Scientist: A cysteine ringed by acidic residues sits in the middle of this site, on a carrier domain-containing protein from Leptolyngbyaceae.

The target sequence, possibly one domain of the protein, is: MWRELNNVVLNVRTYADLSPDLSVRRRIHQDWRLRPARNSEDWYRSFWQPLAISQDLSAFIYQQMESYSGLPFAKVTPRDRLTEDLQLPLVCWFDWECNLCDDFRDRFGIEISDRLDVGMLHTVRDLVIFLNQQLLSVNC

The starting design, a 67-residue minibinder with two helices, is: SEEEKERMKELVQEGFEIHRELHRALKEIFRIAVESGNEEIAAKAFQMLVELYGVRKGLQEIAKLLR

Backbone model:
């Protein structure tokens, strides 16, 4: 039924290449079945409160990254690698970084599109620290 | 000049704001078209999202050159 949509991206990259890989999402859910799960408050208290990172930022990342990736962020830890463990290029839409910048702007009032390069970030911890630095640079 | 650089930085930020609004509108059009089975609209909206992503990468490159 989606023949026209598939044809749109055949010349450079297919629609399948640009959209979330649902079998990869399912495989990660299965691989993580035995991981401990933390709700948003526990995730903050376990991993980010000791680093003086705000609960508001912790909750934002928890919610939004789950939305973009379809992964259970309750089971994600700071050491998880964005590409190798979360497989973000496969499980997210091709433009998910645009969503992150826009949602961050909406929540915190800070434009970061000129500075965000996910390719320079390795782990979940690196992403959290980067975003926290953006908040701190505005608040003298 | 530094004044010209600062003006161009301001224009790049305006460009990101315009991109943000277009990106959101096209995402919503795509979502509605998919949910209602409007294949032709969904395909056109997705094509525009791909084009718009390229524009954003260009804005990011200009921003890097202005640093």
């Amino acid at each position: 039924m989606w023949r026209e949509l598939n044809n749109v991206v055949l010349n450079v990259r297919t629609y399948a290449d640009l959209s979330p890989d649902l079998s990869v999402r399912r495989r990660i859910h299965q691989d993580w079945r035995l991981r401990p799960a933390r709700n948003s408050e526990d995730w903050y208290r376990s991993f980010w409160q000791p680093l003086a990172i705000s609960q508001d930022l912790s909750a934002f990342i928890y919610q939004q990254m789950e939305s973009y990736s379809g992964l259970p962020f309750a089971k994600v830890t700071p050491r998880d690698r964005l590409t190798e463990d979360l497989q973000l290029p496969l499980v997210c839409w091709f433009d998910w970084e645009c969503n992150l910048c826009d949602d961050f702007r909406d929540r915190f009032g800070i434009e970061i599109s000129d500075r965000l390069d996910v390719g320079m970030l390795h782990t979940v911890r690196d992403l959290v620290i980067f975003l926290n630095q953006q908040l701190l640079s505005v608040n003298c | 000049s530094e004044e010209e650089k600062e003006r161009m930085k301001e224009l790049v930020q305006e460009g990101f704001e315009i991109h943000r609004e277009l990106h959101r509108a096209l995402k919503e059009i795509f979502r509605i078209a998919v949910e209602s089975g409007n294949e032709e609209i969904a395909a056109k909206a997705f094509q525009m999202l791909v084009e718009l992503y390229g524009v954003r990468k260009g804005l990011q490159e200009i921003a890097k050159l202005l640093r």

Colleague: That is the target's C98, with W93 and F94 in one neighbouring loop and S113 and D114 in another. All structures and outcomes here are predicted by a model, not measured.

Scientist: Take Q13T/K27R, on the binder's first helix. Q13 only grazes target E111 and D114, while K27 hydrogen-bonds to target N99. What happens?

Colleague: The mutant is level by the score, so the starting design stays. T13 has no lasting contact, and R27 forms a salt bridge with target D95, perhaps an even trade of polar partners.

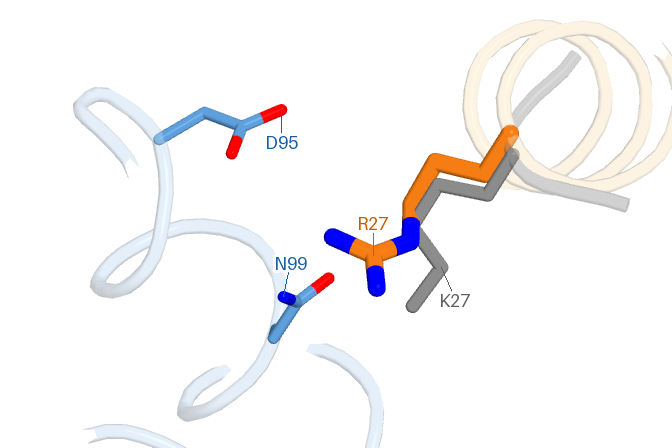
K27R is shown with target D95 and N99, the old side chain in gray, the new one in orange and target residues in blue. The close-ups each come from a single predicted structure, whose polar contacts are dashed; only those that persist from model to model count as bonds in the text.

Scientist: On the second helix, F46 nestles among target V9, Y15, L18, W93 and F94. What about F46I?

Colleague: Predicted binding is about the same, and the swap is dropped. I46 reaches only target W93, but binder V50 now meets target L18 and binder Y53 bonds to target E97, which may compensate.

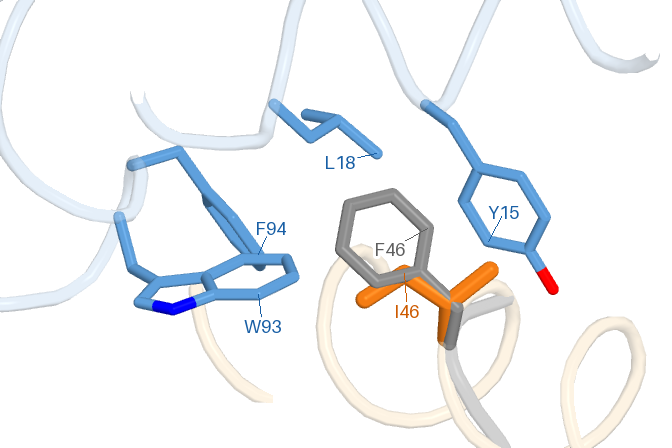
F46I is shown with target Y15, L18, W93 and F94, the old binder laid onto the new pose.

Scientist: And E17Q? This first-helix glutamate pairs with target R105 but lies near the like-charged target E111.

Colleague: The modelled interface is no better or worse. Q17 only brushes R105, so losing an attraction and a repulsion together may cancel out.

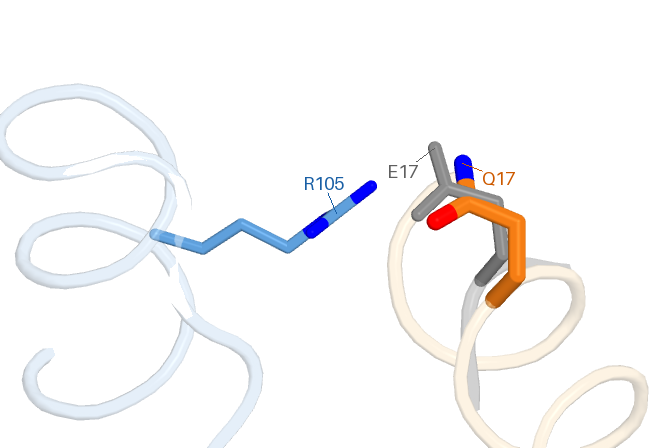
E17Q is shown with target R105.

Scientist: R56, on the second helix, leans on target C98 and hydrogen-bonds to target S113. How does R56S fare?

Colleague: It ties with the start. S56 hardly reaches C98 and the bond to S113 is gone, suggesting that arginine brings little net benefit here.

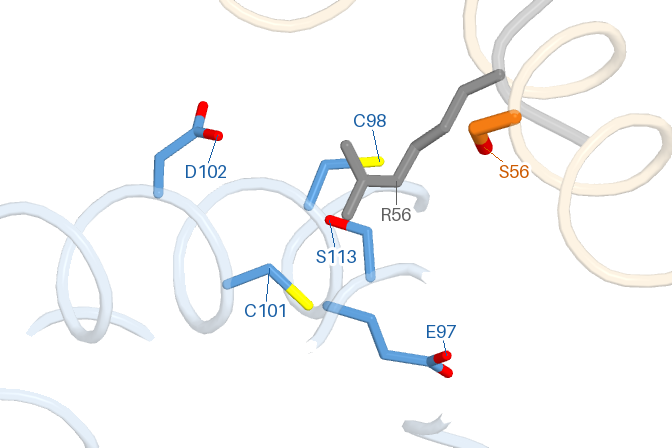
R56S is shown with target E97, C98, C101, D102 and S113.

Scientist: What of H23R/S36E, on the first helix? H23 touches target C98 and hydrogen-bonds to target D95 and D102; S36 has no stable partner.

Colleague: This mutant is predicted to bind better and becomes the best design so far. R23 still touches C98, forms salt bridges with both aspartates, and hydrogen-bonds to target N99 and the D95 backbone. A long, positive side chain plausibly suits this acidic patch. E36 makes no lasting contact, though the two swaps are not tested apart.

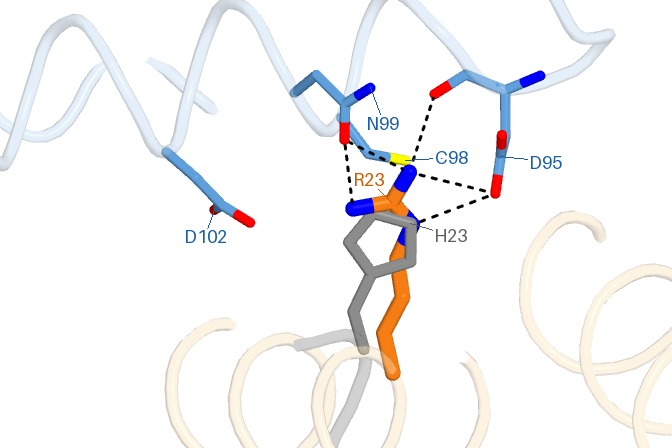
H23R is shown with target D95, C98, N99 and D102.

Scientist: Building on that, what does K27L/Q47L do? K27 bonds to target N99, while Q47, on the second helix, has no regular contact.

Colleague: It makes no real difference by the score, and neither swap is kept. Neither leucine engages the target, so the lysine's bond looks dispensable.

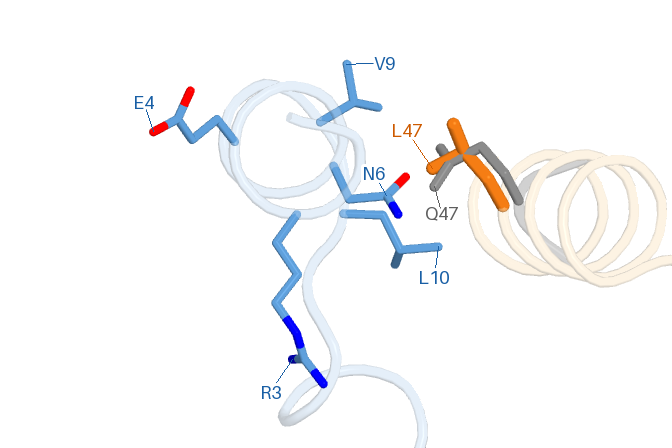
Q47L is shown with target R3, E4, N6, V9 and L10.

Scientist: L65, late in the second helix, is clear of the target. What about L65A?

Colleague: That is expected neither to help nor to hurt. A65 is also clear of it, although a salt bridge from binder K57 to target E97 disappears.

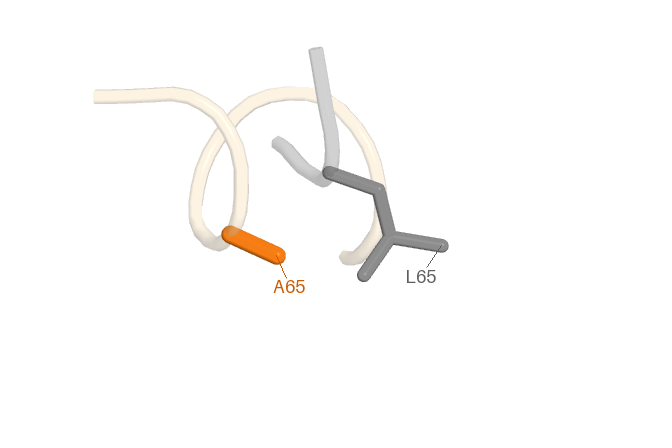
L65A is shown with no target residue close enough to draw.

Scientist: And E51Q, at another second-helix position without a steady partner?

Colleague: Again the prediction holds level. Q51 finds no partner either, so this charge probably matters little.

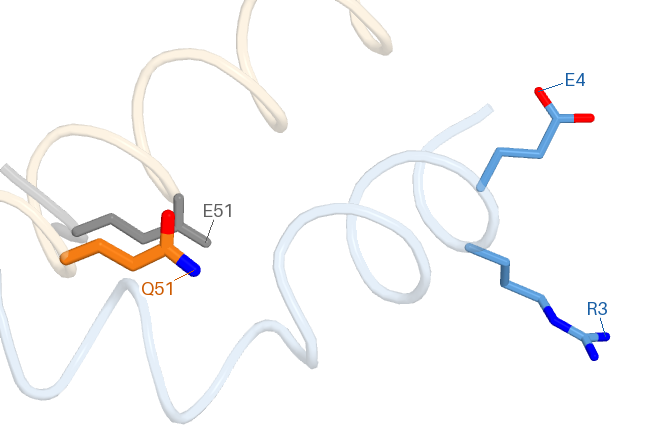
E51Q is shown with target R3 and E4.

Scientist: In the best design so far, F46 lies against target Y15, L18, W93 and F94. What does F46Y do?

Colleague: The modelled interface deteriorates. Y46 loses Y15 while holding the others, and its hydroxyl may be awkward to bury in such a greasy patch.

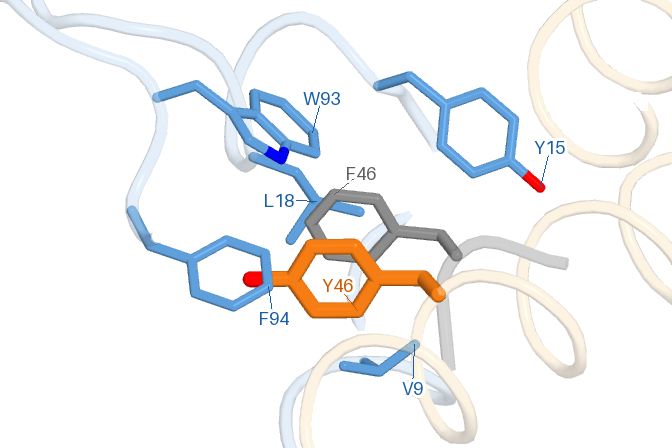
F46Y is shown with target V9, Y15, L18, W93 and F94.

Scientist: Suppose that same phenylalanine undergoes F46L instead.

Colleague: The mutant is comparable by the score, and F46 stays. L46 touches target L5, Y15 and L18, giving up W93 and F94. Apparently a nonpolar side chain can serve here without a ring.

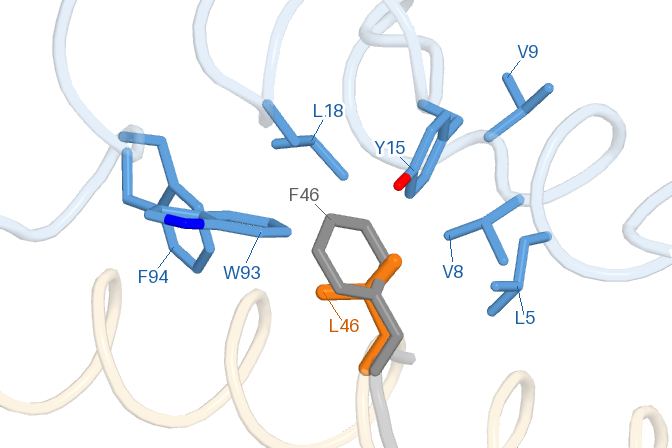
F46L is shown with target L5, V8, V9, Y15, L18, W93 and F94.

Scientist: How about R23K/Y53N? R23 engages target D95, C98, N99 and D102. Y53, on the second helix, covers target F94, D95 and C98 and bonds to target E97.

Colleague: It is predicted to bind far worse. K23 loses D95, and N53 loses C98 and E97. Lysine probably cannot span both aspartates as arginine does, and asparagine lacks tyrosine's reach, but the blame cannot be divided.

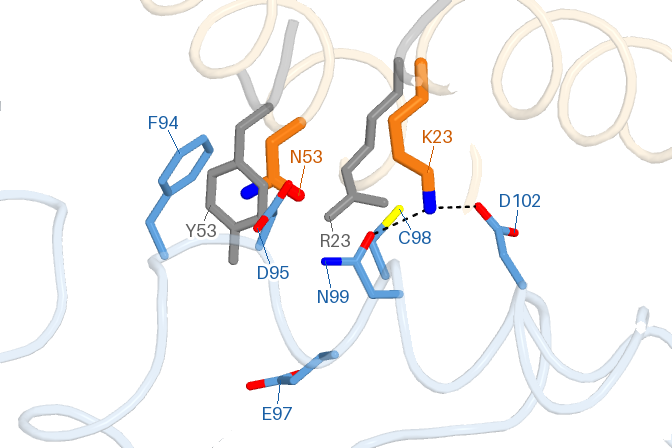
R23K/Y53N is shown with target F94, D95, E97, C98, N99 and D102.

Scientist: F16, on the first helix, rests on target S113 and D114. What comes of F16Q?

Colleague: That swap is expected to hurt. Q16 retains only S113, and binder Q13 loses its hydrogen bond to D114. The broad ring likely supports this loop better than a flexible polar chain.

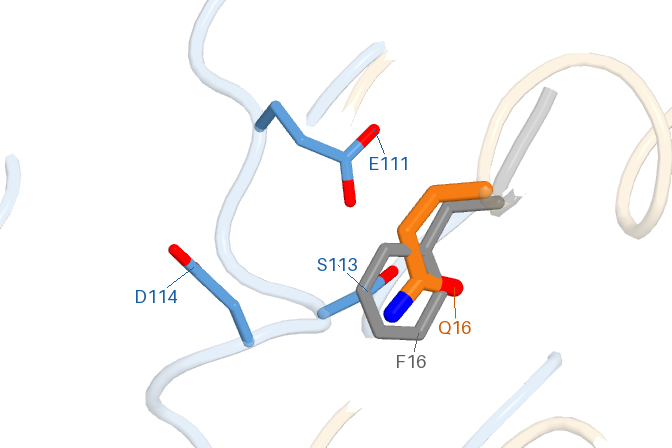
F16Q is shown with target E111, S113 and D114.

Scientist: Q47E puts a charge where the binder has no steady contact. Does it matter?

Colleague: Not appreciably, by the score. E47 stays unengaged, as leucine does there, which suggests a tolerant position.

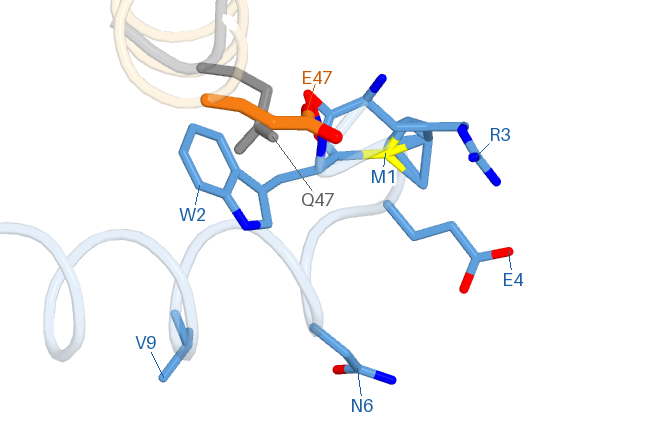
Q47E is shown with target M1, W2, R3, E4, N6 and V9.

Scientist: Consider Q13K/Q60W. Q13 now bonds to target D114, and Q60, on the second helix, to the backbone of target S113 and L116.

Colleague: The modelled interface deteriorates sharply. K13 merely skims D114, while W60 keeps the L116 bond and meets target D117 but loses S113. Glutamine's amide can both donate and accept hydrogen bonds, which may suit this loop, though either swap could be responsible.

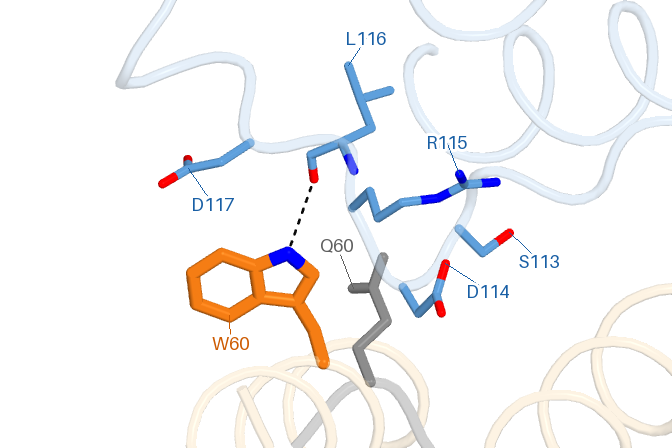
Q60W is shown with target S113, D114, R115, L116 and D117.

Scientist: What about E17Y/F46V? E17 still pairs with target R105, and F46 still sits against target Y15, L18, W93 and F94.

Colleague: This mutant is inferior by the score. Y17 has no stable contact, V46 loses F94, and the binder shifts, its Q13 and F16 letting go of target D114. Valine may be too small to hold the pose, but the tyrosine could also contribute.

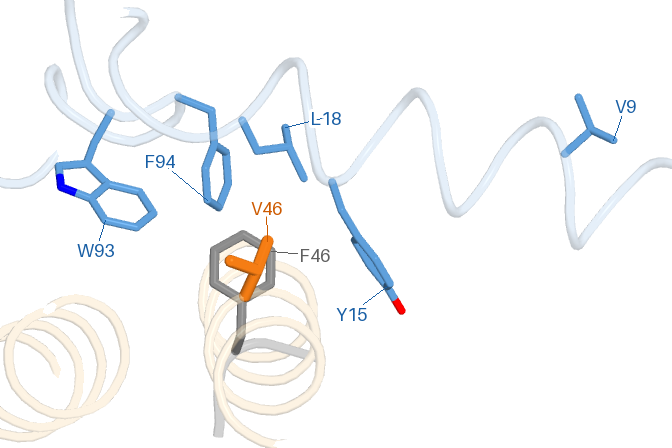
F46V is shown with target V9, Y15, L18, W93 and F94.

Scientist: R67, in the binder's tail, hydrogen-bonds to the backbone of target D114. And R67W?

Colleague: Predicted binding is much worse. W67 scarcely reaches D114, and farther off, binder R20 loses its salt bridge to target D102. Arginine may tether this end of the binder to an acidic loop in a way that a bulky, neutral ring cannot.

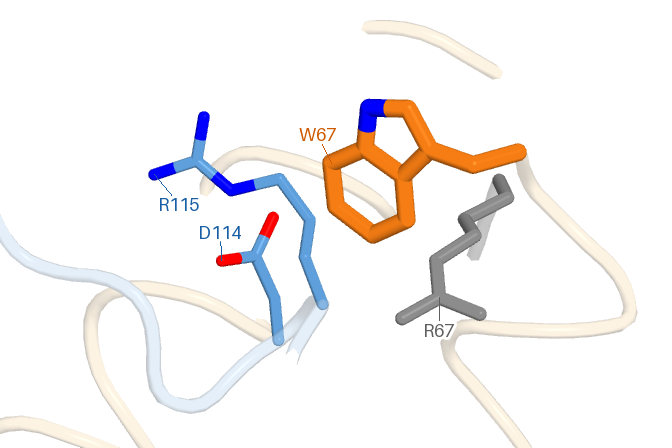
R67W is shown with target D114 and R115.

Scientist: R56 now touches just target C98. How does R56F do?

Colleague: The modelled interface improves, making this the best design so far. F56 lies against both C98 and target S113. Since serine here is merely level with arginine, the gain probably comes from the ring filling space beside the cysteine, more than from removing a charge.

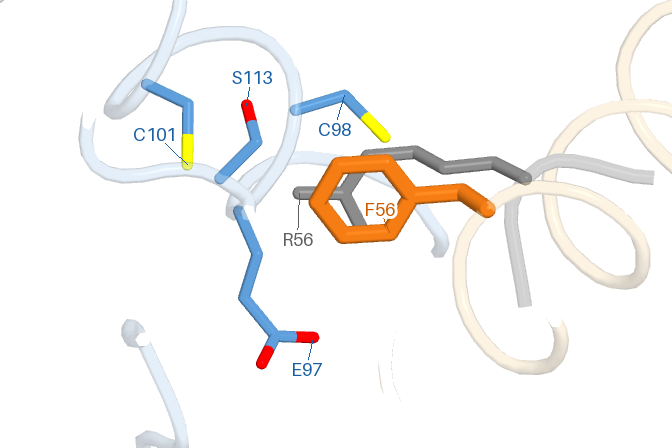
R56F is shown with target E97, C98, C101 and S113.

Scientist: With F56 in place, what about K27L/A43H? K27 bonds to target N99, and A43, on the second helix, lightly brushes target E4, L5 and V8.

Colleague: The score hardly moves, and neither swap is carried forward. L27 gives up the bond and H43 only grazes target Y15, so both positions seem peripheral.

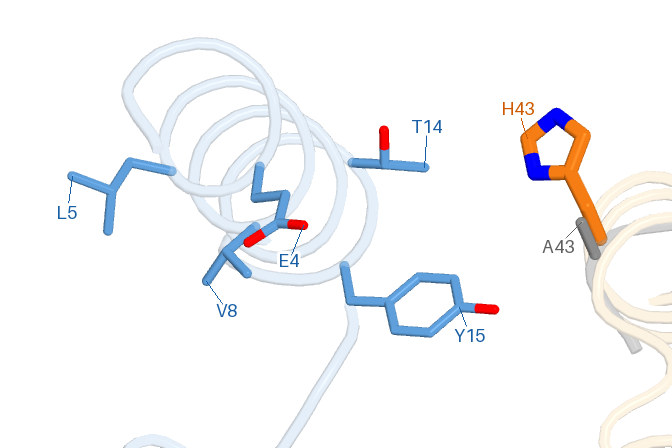
A43H is shown with target E4, L5, V8, T14 and Y15.

Scientist: And L22I/R23H, on the first helix? L22 has no lasting target contact, while R23 bridges target D95 and D102, bonds to N99 and touches C98.

Colleague: The pair is expected to hurt. I22 remains unengaged. H23 keeps C98 but loses N99, and hydrogen bonds replace the salt bridges. That again points toward arginine at this position, although an effect of I22 cannot be excluded.

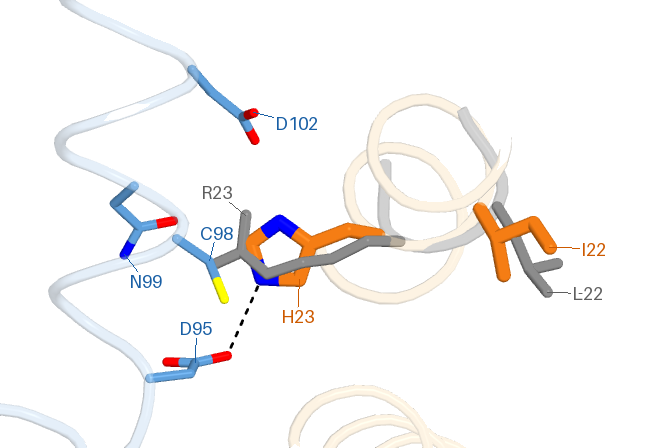
L22I/R23H is shown with target D95, C98, N99 and D102.

Scientist: Which design is best overall?

Colleague: The one carrying H23R/S36E/R56F. It is far superior to the start by the score, and its interface is predicted with confidence.

Its sequence is: SEEEKERMKELVQEGFEIHRELRRALKEIFRIAVEEGNEEIAAKAFQMLVELYGVFKGLQEIAKLLR

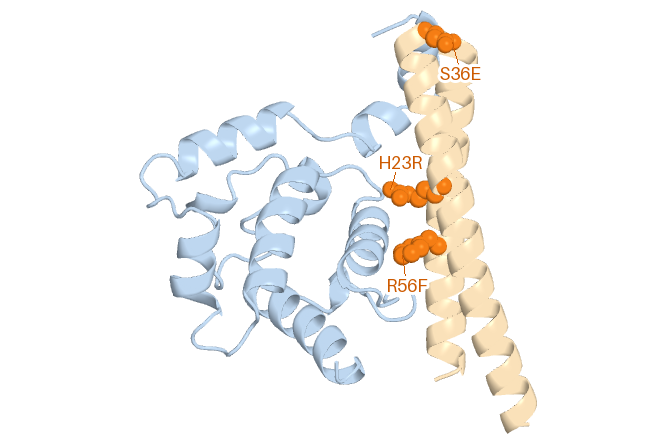
The whole final complex is shown with the target in pale blue, the binder in pale orange and the H23R/S36E/R56F side chains as orange spheres.

Scientist: So what does this target want from a binder?

Colleague: At the centre, the predictions favor arginine at binder position 23, spanning target D95 and D102, with aromatic rings at binder 53 and 56 around target C98. Of those three, only F56 is supported by a swap made alone. Along the target loop from S113 to L116, they favor the binder's F16 ring and its hydrogen-bonding R67, and probably its Q13 and Q60. The target's greasy patch around Y15, L18 and W93 calls for a sizeable nonpolar residue at binder 46, where phenylalanine, leucine and isoleucine fare alike.

Scientist: And what should a designer avoid?

Colleague: On the binder, the predictions disfavor tyrosine at 46, glutamine at 16 and especially tryptophan at 67. R23K/Y53N and Q13K/Q60W are very costly as pairs, and E17Y/F46V and L22I/R23H less so. The swaps tried at binder 27, 43, 47, 51 and 65 leave predicted binding about the same, so attention is better spent on the target's cysteine, its acidic rim and the loops beside it.